Side-chain changes in a minibinder against a Nocardia terpenica cupin

The starting design is a 93-residue helical minibinder, and its target is a cupin from Nocardia terpenica, possibly one domain of the full protein.

Target sequence: MPDESRTGDGDFDRDGATVLLDRDGIRCWLERVPPDTSGLPRGGHPAISIVISGGPVELLDDRDRTIRRGTLLSGQMIYDCLREPSVRHRLHNLSDRPLLLMTIALPN

Starting design: GVLELIKKLEDLLAEVKAANSGTTDSTQLINWIEQVIQFLKDNPGSPMKRIKLVLELIVAFLVEQRKKFTDKTMKEYAKQFIDLLAEFIASPS

Co-folded model of the target and the binder:
Amino acid sequence: MPDESRTGDGDFDRDGATVLLDRDGIRCWLERVPPDTSGLPRGGHPAISIVISGGPVELLDDRDRTIRRGTLLSGQMIYDCLREPSVRHRLHNLSDRPLLLMTIALPN
Amino acid sequence: GVLELIKKLEDLLAEVKAANSGTTDSTQLINWIEQVIQFLKDNPGSPMKRIKLVLELIVAFLVEQRKKFTDKTMKEYAKQFIDLLAEFIASPS
């Protein structure tokens, strides 16, 4: 059958993330976070996230302690969810639906 | 340049907030403008090509989201937001 790797791998082939663009100092990816799981580590670089499919979330630090709780709304744009850009965190999906975000990162 | 864009966006944001109807459309538009302003303020040393690429990606999103707006006033302000970004993207570097 045709090219399942282009369809499946292109979406969420590793750790729930699909890289859409990596050039000119910009990295853009889609991230899918299944219900009751935590997404990939975030932070350390400026980034803009666009919420494609949102819901209740909590931000966790490196030790899985809750930094903050909130609700991500579909269509919401987030530039640096934390006031301290160096703070590493992960989004933990508190809903029964997948969380889906597109993130545009600017590594130094 | 980027400082001029920030000023224009801050002026637009003030107008949108003054006209704020409390609708979902107005809340989304305020959020988008605020986040873009903060991105621009926090990244003053970034190469112009990088800034423009980020804004191109954002504009593509905004164009599609604006089509869903039902608040006519906010739909007009969203057009102004998109136009400001597009003018900046198209400007010579």

Every structure and outcome described here is computed, and none is measured.

The binder's second helix lies along the target from Ser74 to Tyr79, making hydrogen bonds to the backbone there. Its third helix covers the target's hydrophobic Ile26, Ile50 and Ile104 and reaches the loop at Asp24. Each round makes one change to the reference, meaning the best design so far, and is judged against it.

1. Phe39Asp replaces a ring on the binder's second helix that rests against the target's Ile48, Tyr79 and Leu106. The predicted outcome for engagement of the target is a large loss. The variant cannot be placed on the target with confidence, so its contacts are unknown. A short, charged side chain is probably a poor substitute in such hydrophobic surroundings.

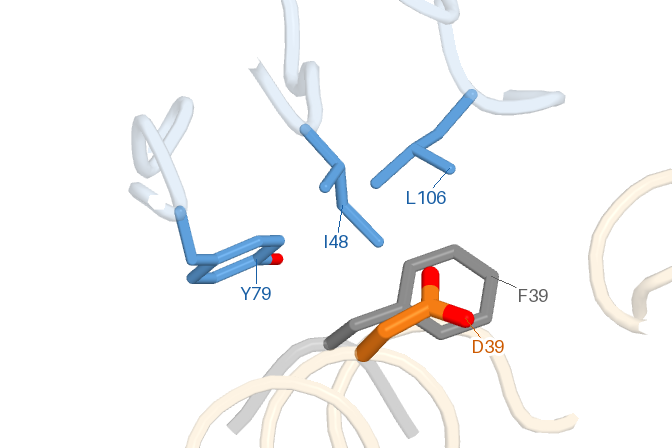
Phe39Asp, with the old side chain in gray, the new one in orange and the target's Ile48, Tyr79 and Leu106 in blue. These views use one predicted model apiece and draw its polar contacts as dashes; the discussion ignores those that don't recur across predictions.

2. Asp42Trp alters a second-helix residue that touches the target's Tyr79 and hydrogen-bonds to it. The prediction flags a possible loss of affinity. Tryptophan meets the target's Tyr79 and Cys81 but lacks the hydrogen bond, and the binder's Gln35, Arg50 and Val54 lose contacts. The bulky ring may nudge both helices out of place.

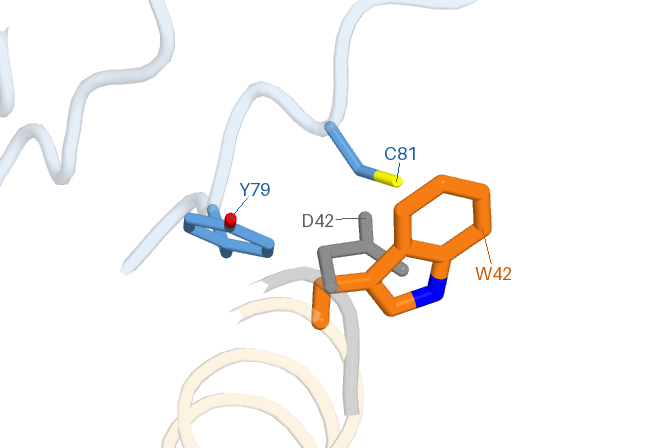
Asp42Trp beside the target's Tyr79 and Cys81.

3. Gln28Leu, early in the second helix, replaces a residue that hydrogen-bonds to the backbone of the target's Ser74. Predicted binding improves, and this variant becomes the reference. Leucine lies against the target's Gly75, while the binder's Asn31 gains contact with the target's Met77. Glycine leaves its backbone accessible, and covering it with a nonpolar group may be worth more than the hydrogen bond.

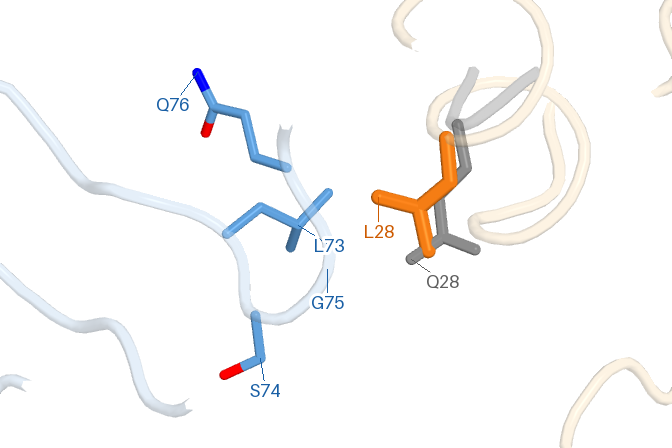
Gln28Leu with the target's Leu73, Ser74, Gly75 and Gln76.

4. Phe39Lys puts a positive charge in place of the ring that contacts the target's Ile48, Tyr79 and Leu106. By the model's reckoning, the variant is a far weaker binder than the reference. Lysine still reaches Tyr79 and Leu106 but misses Ile48. Taken with the aspartate result, this suggests that the patch suits a broad ring and penalizes charge of either sign.

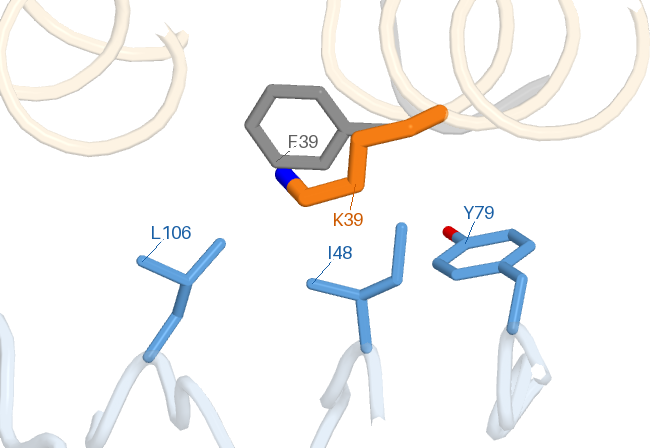
Phe39Lys among the target's Ile48, Tyr79 and Leu106.

5. Gln35Glu falls midway along the second helix, where glutamine touches the target's Met77 and Tyr79 and hydrogen-bonds to the Tyr79 backbone. The computed outcome for engagement is essentially the same as before, so glutamine stays. Glutamate makes the same contacts, probably because it has nearly the same shape and can also accept a hydrogen bond.

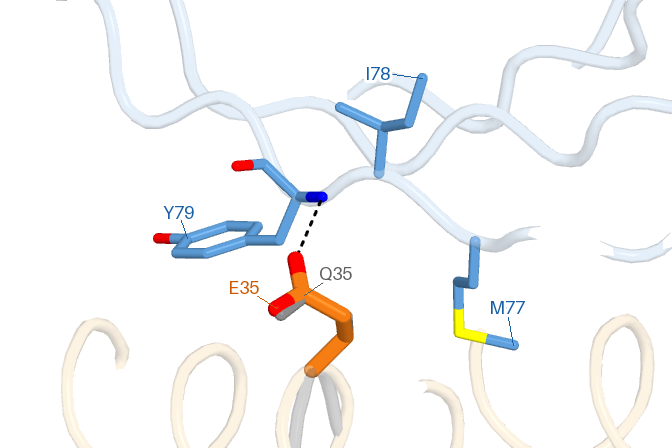
Gln35Glu alongside the target's Met77, Ile78 and Tyr79.

6. Thr27Ala trims a second-helix residue that only grazes the target's Leu73. The prediction flags it as possibly neutral for affinity, and it is not kept. Alanine has no lasting contact with the target, which suggests that the threonine's light touch contributes little.

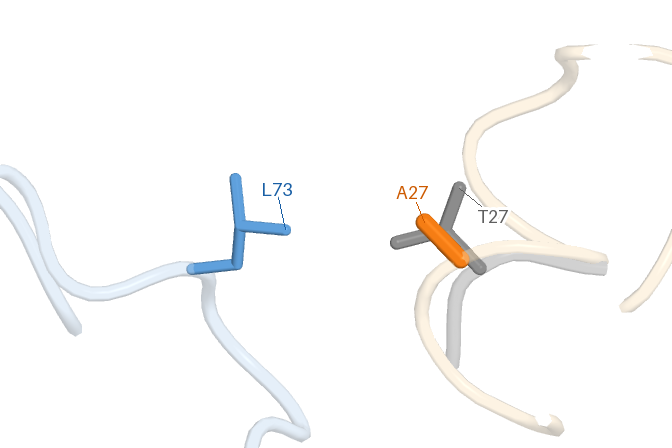
Thr27Ala near the target's Leu73.

7. Val63Glu adds a charge on the third helix, at a position with no consistent contact with the target. Modelled binding is about the same, and the reference stands. Glutamate also stays clear of the target, and its charge is presumably accommodated by water.

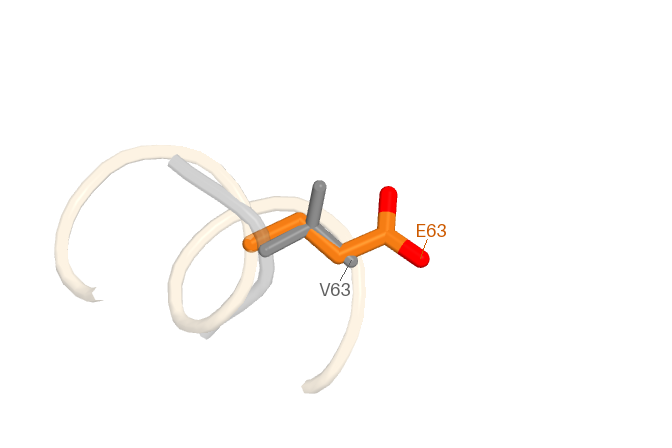
Val63Glu, with no target residue close enough to be drawn.

8. Arg50His changes a third-helix residue that, in the reference, leans on the target's Gly25, Ile26 and Leu106. The model rates the variant about as good a binder as the reference, so arginine remains. Histidine hydrogen-bonds to the backbone of the target's Asp24 and touches Ile26 and Pro107. The binder's Asn43, Val54 and Ile58 gain contacts, while its Lys49 loses its hold on Asp24, salt bridge included. These shifts may cancel out.

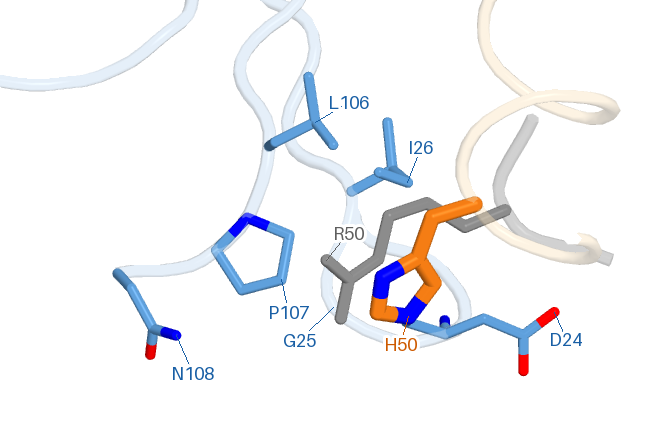
Arg50His with the target's Asp24 to Ile26 and Leu106 to Asn108.

9. Gln38Val places a short, branched side chain where the second helix meets the target's Tyr79. The predicted outcome is no real difference in engagement, and the change is dropped. Valine also touches Tyr79, so this contact apparently does not need the amide.

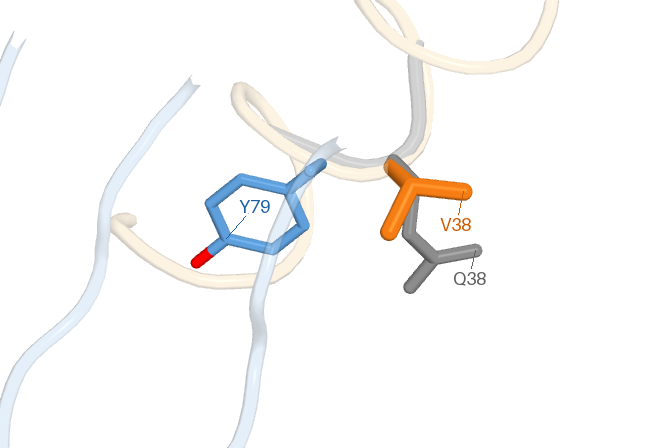
Gln38Val next to the target's Tyr79.

10. Phe39Tyr adds a hydroxyl to the ring seated against the target's Ile48, Tyr79 and Leu106. The prediction flags a possible gain in affinity, and the variant, which also carries Leu28, becomes the reference. Tyrosine preserves the ring's contacts. Elsewhere, the binder's Asp42 forms a salt bridge with the target's Arg83, and the binder's Val36 reaches the target's Met77. On the third helix, Arg50 trades the target's Leu106 for Pro107, and Val54 parts from the target's Ile104. Unlike aspartate or lysine, tyrosine retains an uncharged aromatic face, and it may subtly reseat the binder. No hydrogen bond from the hydroxyl to the target appears to explain the gain.

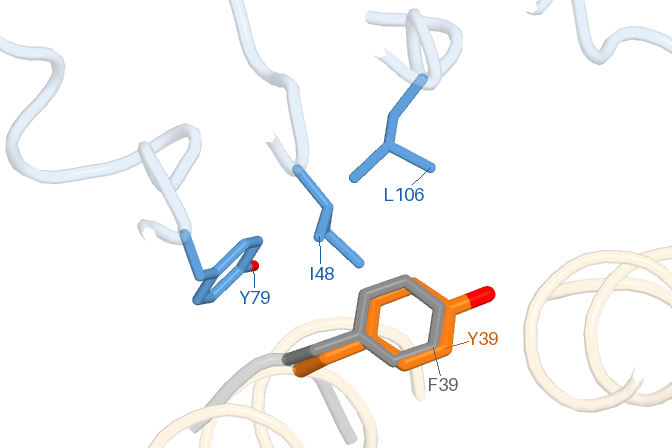
Phe39Tyr among the target's Ile48, Tyr79 and Leu106.

11. Leu29Val shortens a second-helix residue that makes no regular contact with the target. Computed binding is largely unaffected, and leucine is retained. Valine does not engage the target either, and the binder's fold seems to tolerate the smaller side chain.

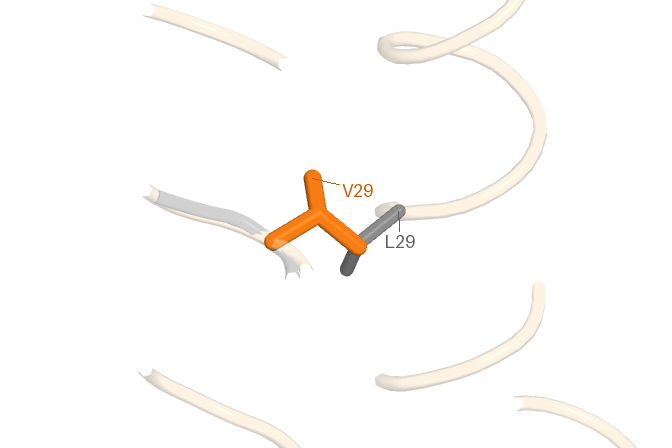
Leu29Val, with no target residue near enough to show.

12. Leu57Phe enlarges a third-helix residue nestled against the target's Cys28 and Ile104. By the model's reckoning, this variant binds far more weakly than the reference. Phenylalanine keeps Cys28 but meets the target's Met102 in place of Ile104. Both side chains are hydrophobic, so shape is the likely cause: a rigid ring may not fit the space that leucine fills.

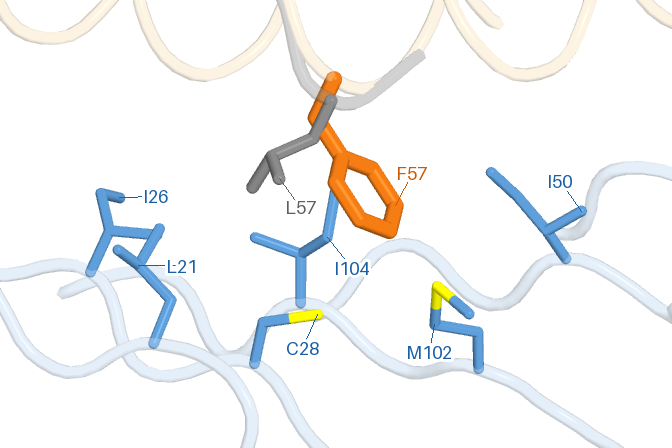
Leu57Phe with the target's Leu21, Ile26, Cys28, Ile50, Met102 and Ile104.

13. Asn31His swaps a second-helix amide that touches the target's Met77 and hydrogen-bonds to its backbone. The modelled outcome for engagement is a large loss. Histidine keeps both interactions, so its own contacts do not explain the drop. Although the binder's Phe61 gains the target's Met77, its Leu28, Gln35 and Val36 lose their packing against the target's Leu73, Tyr79 and Met77, respectively. The larger side chain may disturb how the helix lies along the strand.

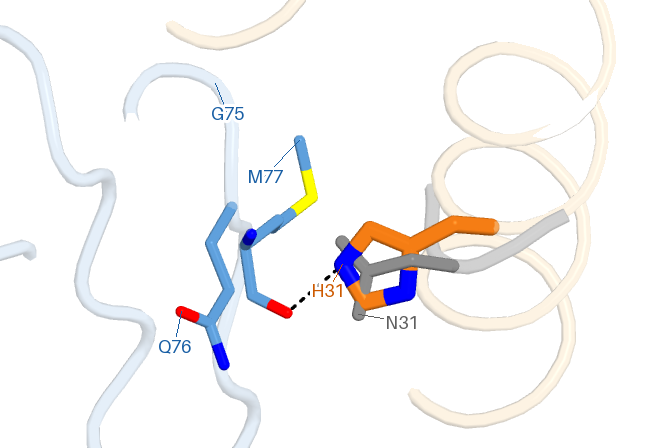
Asn31His beside the target's Gly75, Gln76 and Met77.

14. Asn43Ile, in the loop after the second helix, replaces a residue that hydrogen-bonds to the target's Tyr79. The prediction suggests little or no effect on affinity, and asparagine stays. Isoleucine makes no persistent contact with the target. The lost bond is probably worth little, perhaps because water can take its place.

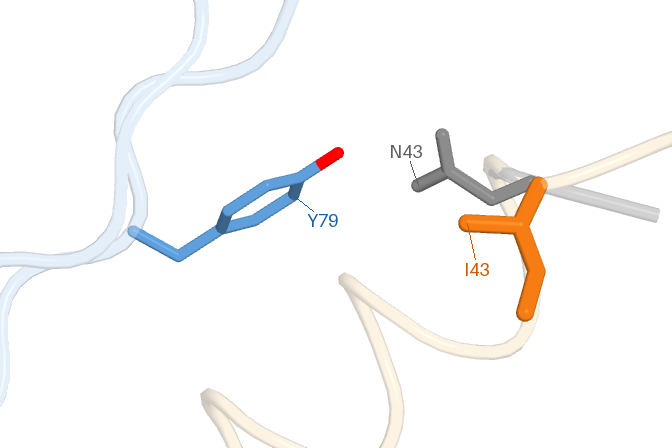
Asn43Ile near the target's Tyr79.

15. Leu53Asp introduces an acid where the third helix lies against the target's Leu21, Arg23 and Ile26. Predicted binding suffers. Aspartate gives up those contacts and sits close to the target's Asp24, which is also negative, while the binder's Val36, Lys49 and Leu57 lose contacts. Charge repulsion and lost hydrophobic cover probably both contribute.

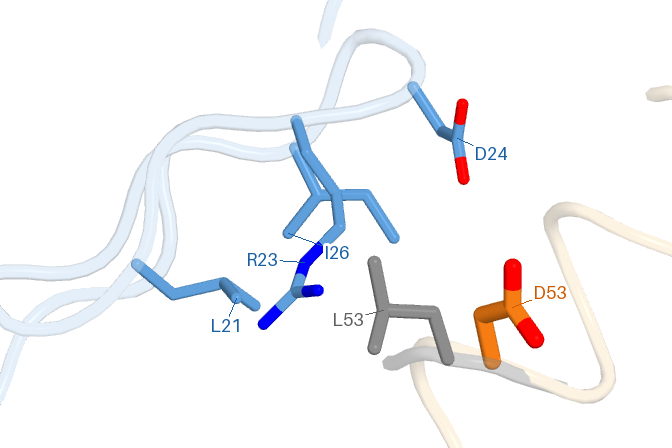
Leu53Asp with the target's Leu21, Arg23, Asp24 and Ile26.

16. Lys49Gln neutralizes a third-helix residue that touches the target's Asp24 and forms a salt bridge with it. The model judges the variant about as good a binder as the reference, which keeps its lysine. Glutamine still touches Asp24, as the binder's Leu53 now does, while the binder's Val36 loses the target's Met77. The salt bridge seems dispensable, as ion pairs exposed to water often are.

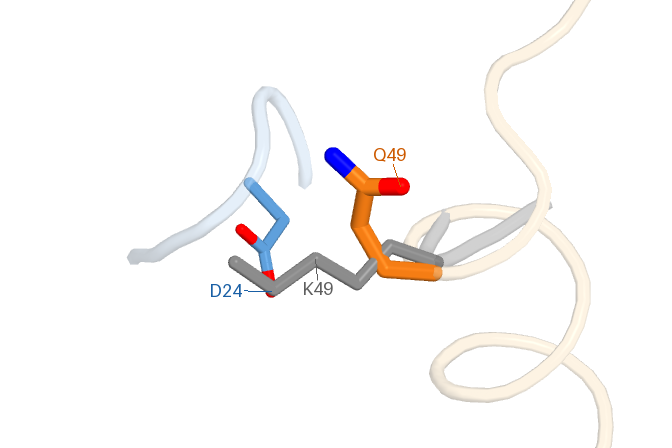
Lys49Gln next to the target's Asp24.

17. Glu64Gln removes a charge from a third-helix position with no sustained contact with the target. The expected outcome for engagement is about the same, and the change is not carried forward. Glutamine makes no lasting contact either, so the charge probably matters little to the interface.

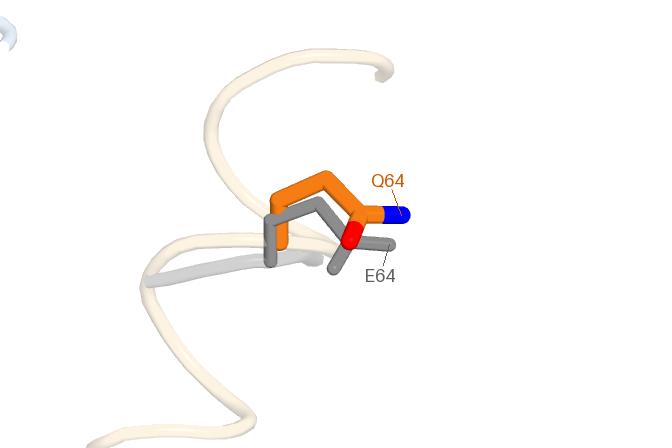
Glu64Gln, with no target residue close enough to appear.

The best design overall carries Gln28Leu and Phe39Tyr. It is predicted to bind far better than the starting design, and its interface is modelled with confidence.

Final design: GVLELIKKLEDLLAEVKAANSGTTDSTLLINWIEQVIQYLKDNPGSPMKRIKLVLELIVAFLVEQRKKFTDKTMKEYAKQFIDLLAEFIASPS

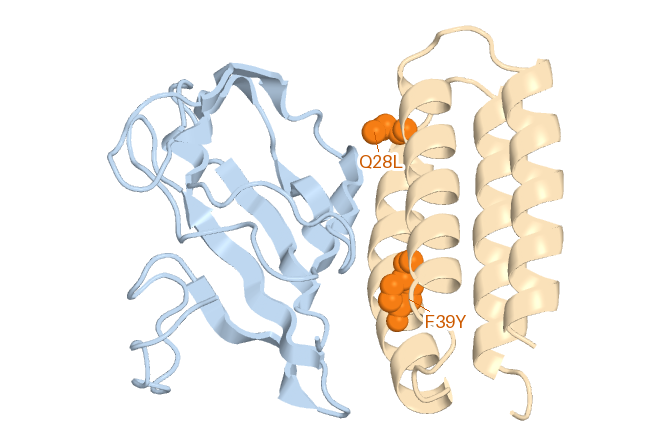
The whole final complex, with the target in pale blue, the binder in pale orange and the side chains changed by Gln28Leu and Phe39Tyr as orange spheres.

The predictions favor a binder that follows the target's strand from Gly75 to Tyr79 closely and covers the hydrophobic surface beside it. On the second helix, they favor leucine at 28 over the target's Leu73 and Gly75, a compact asparagine at 31, and an uncharged aromatic at 39, with tyrosine ahead of phenylalanine. Either glutamine or glutamate at 35 supplies a hydrogen bond to the target's backbone, and aspartate at 42 pairs with the target's Tyr79 and Arg83. On the third helix, they favor leucine at both 53 and 57. The binder's Trp32, Val54, Ile58 and Phe61 also line the modelled interface, though no round tests them.

Binder positions 27, 29, 38, 43, 49, 50, 63 and 64 each tolerate the one substitution tried, without predicted benefit. The predictions argue against a charge at 39, an acid at 53 near the target's Asp24, and bulkier, ring-bearing side chains at 31, 42 and 57.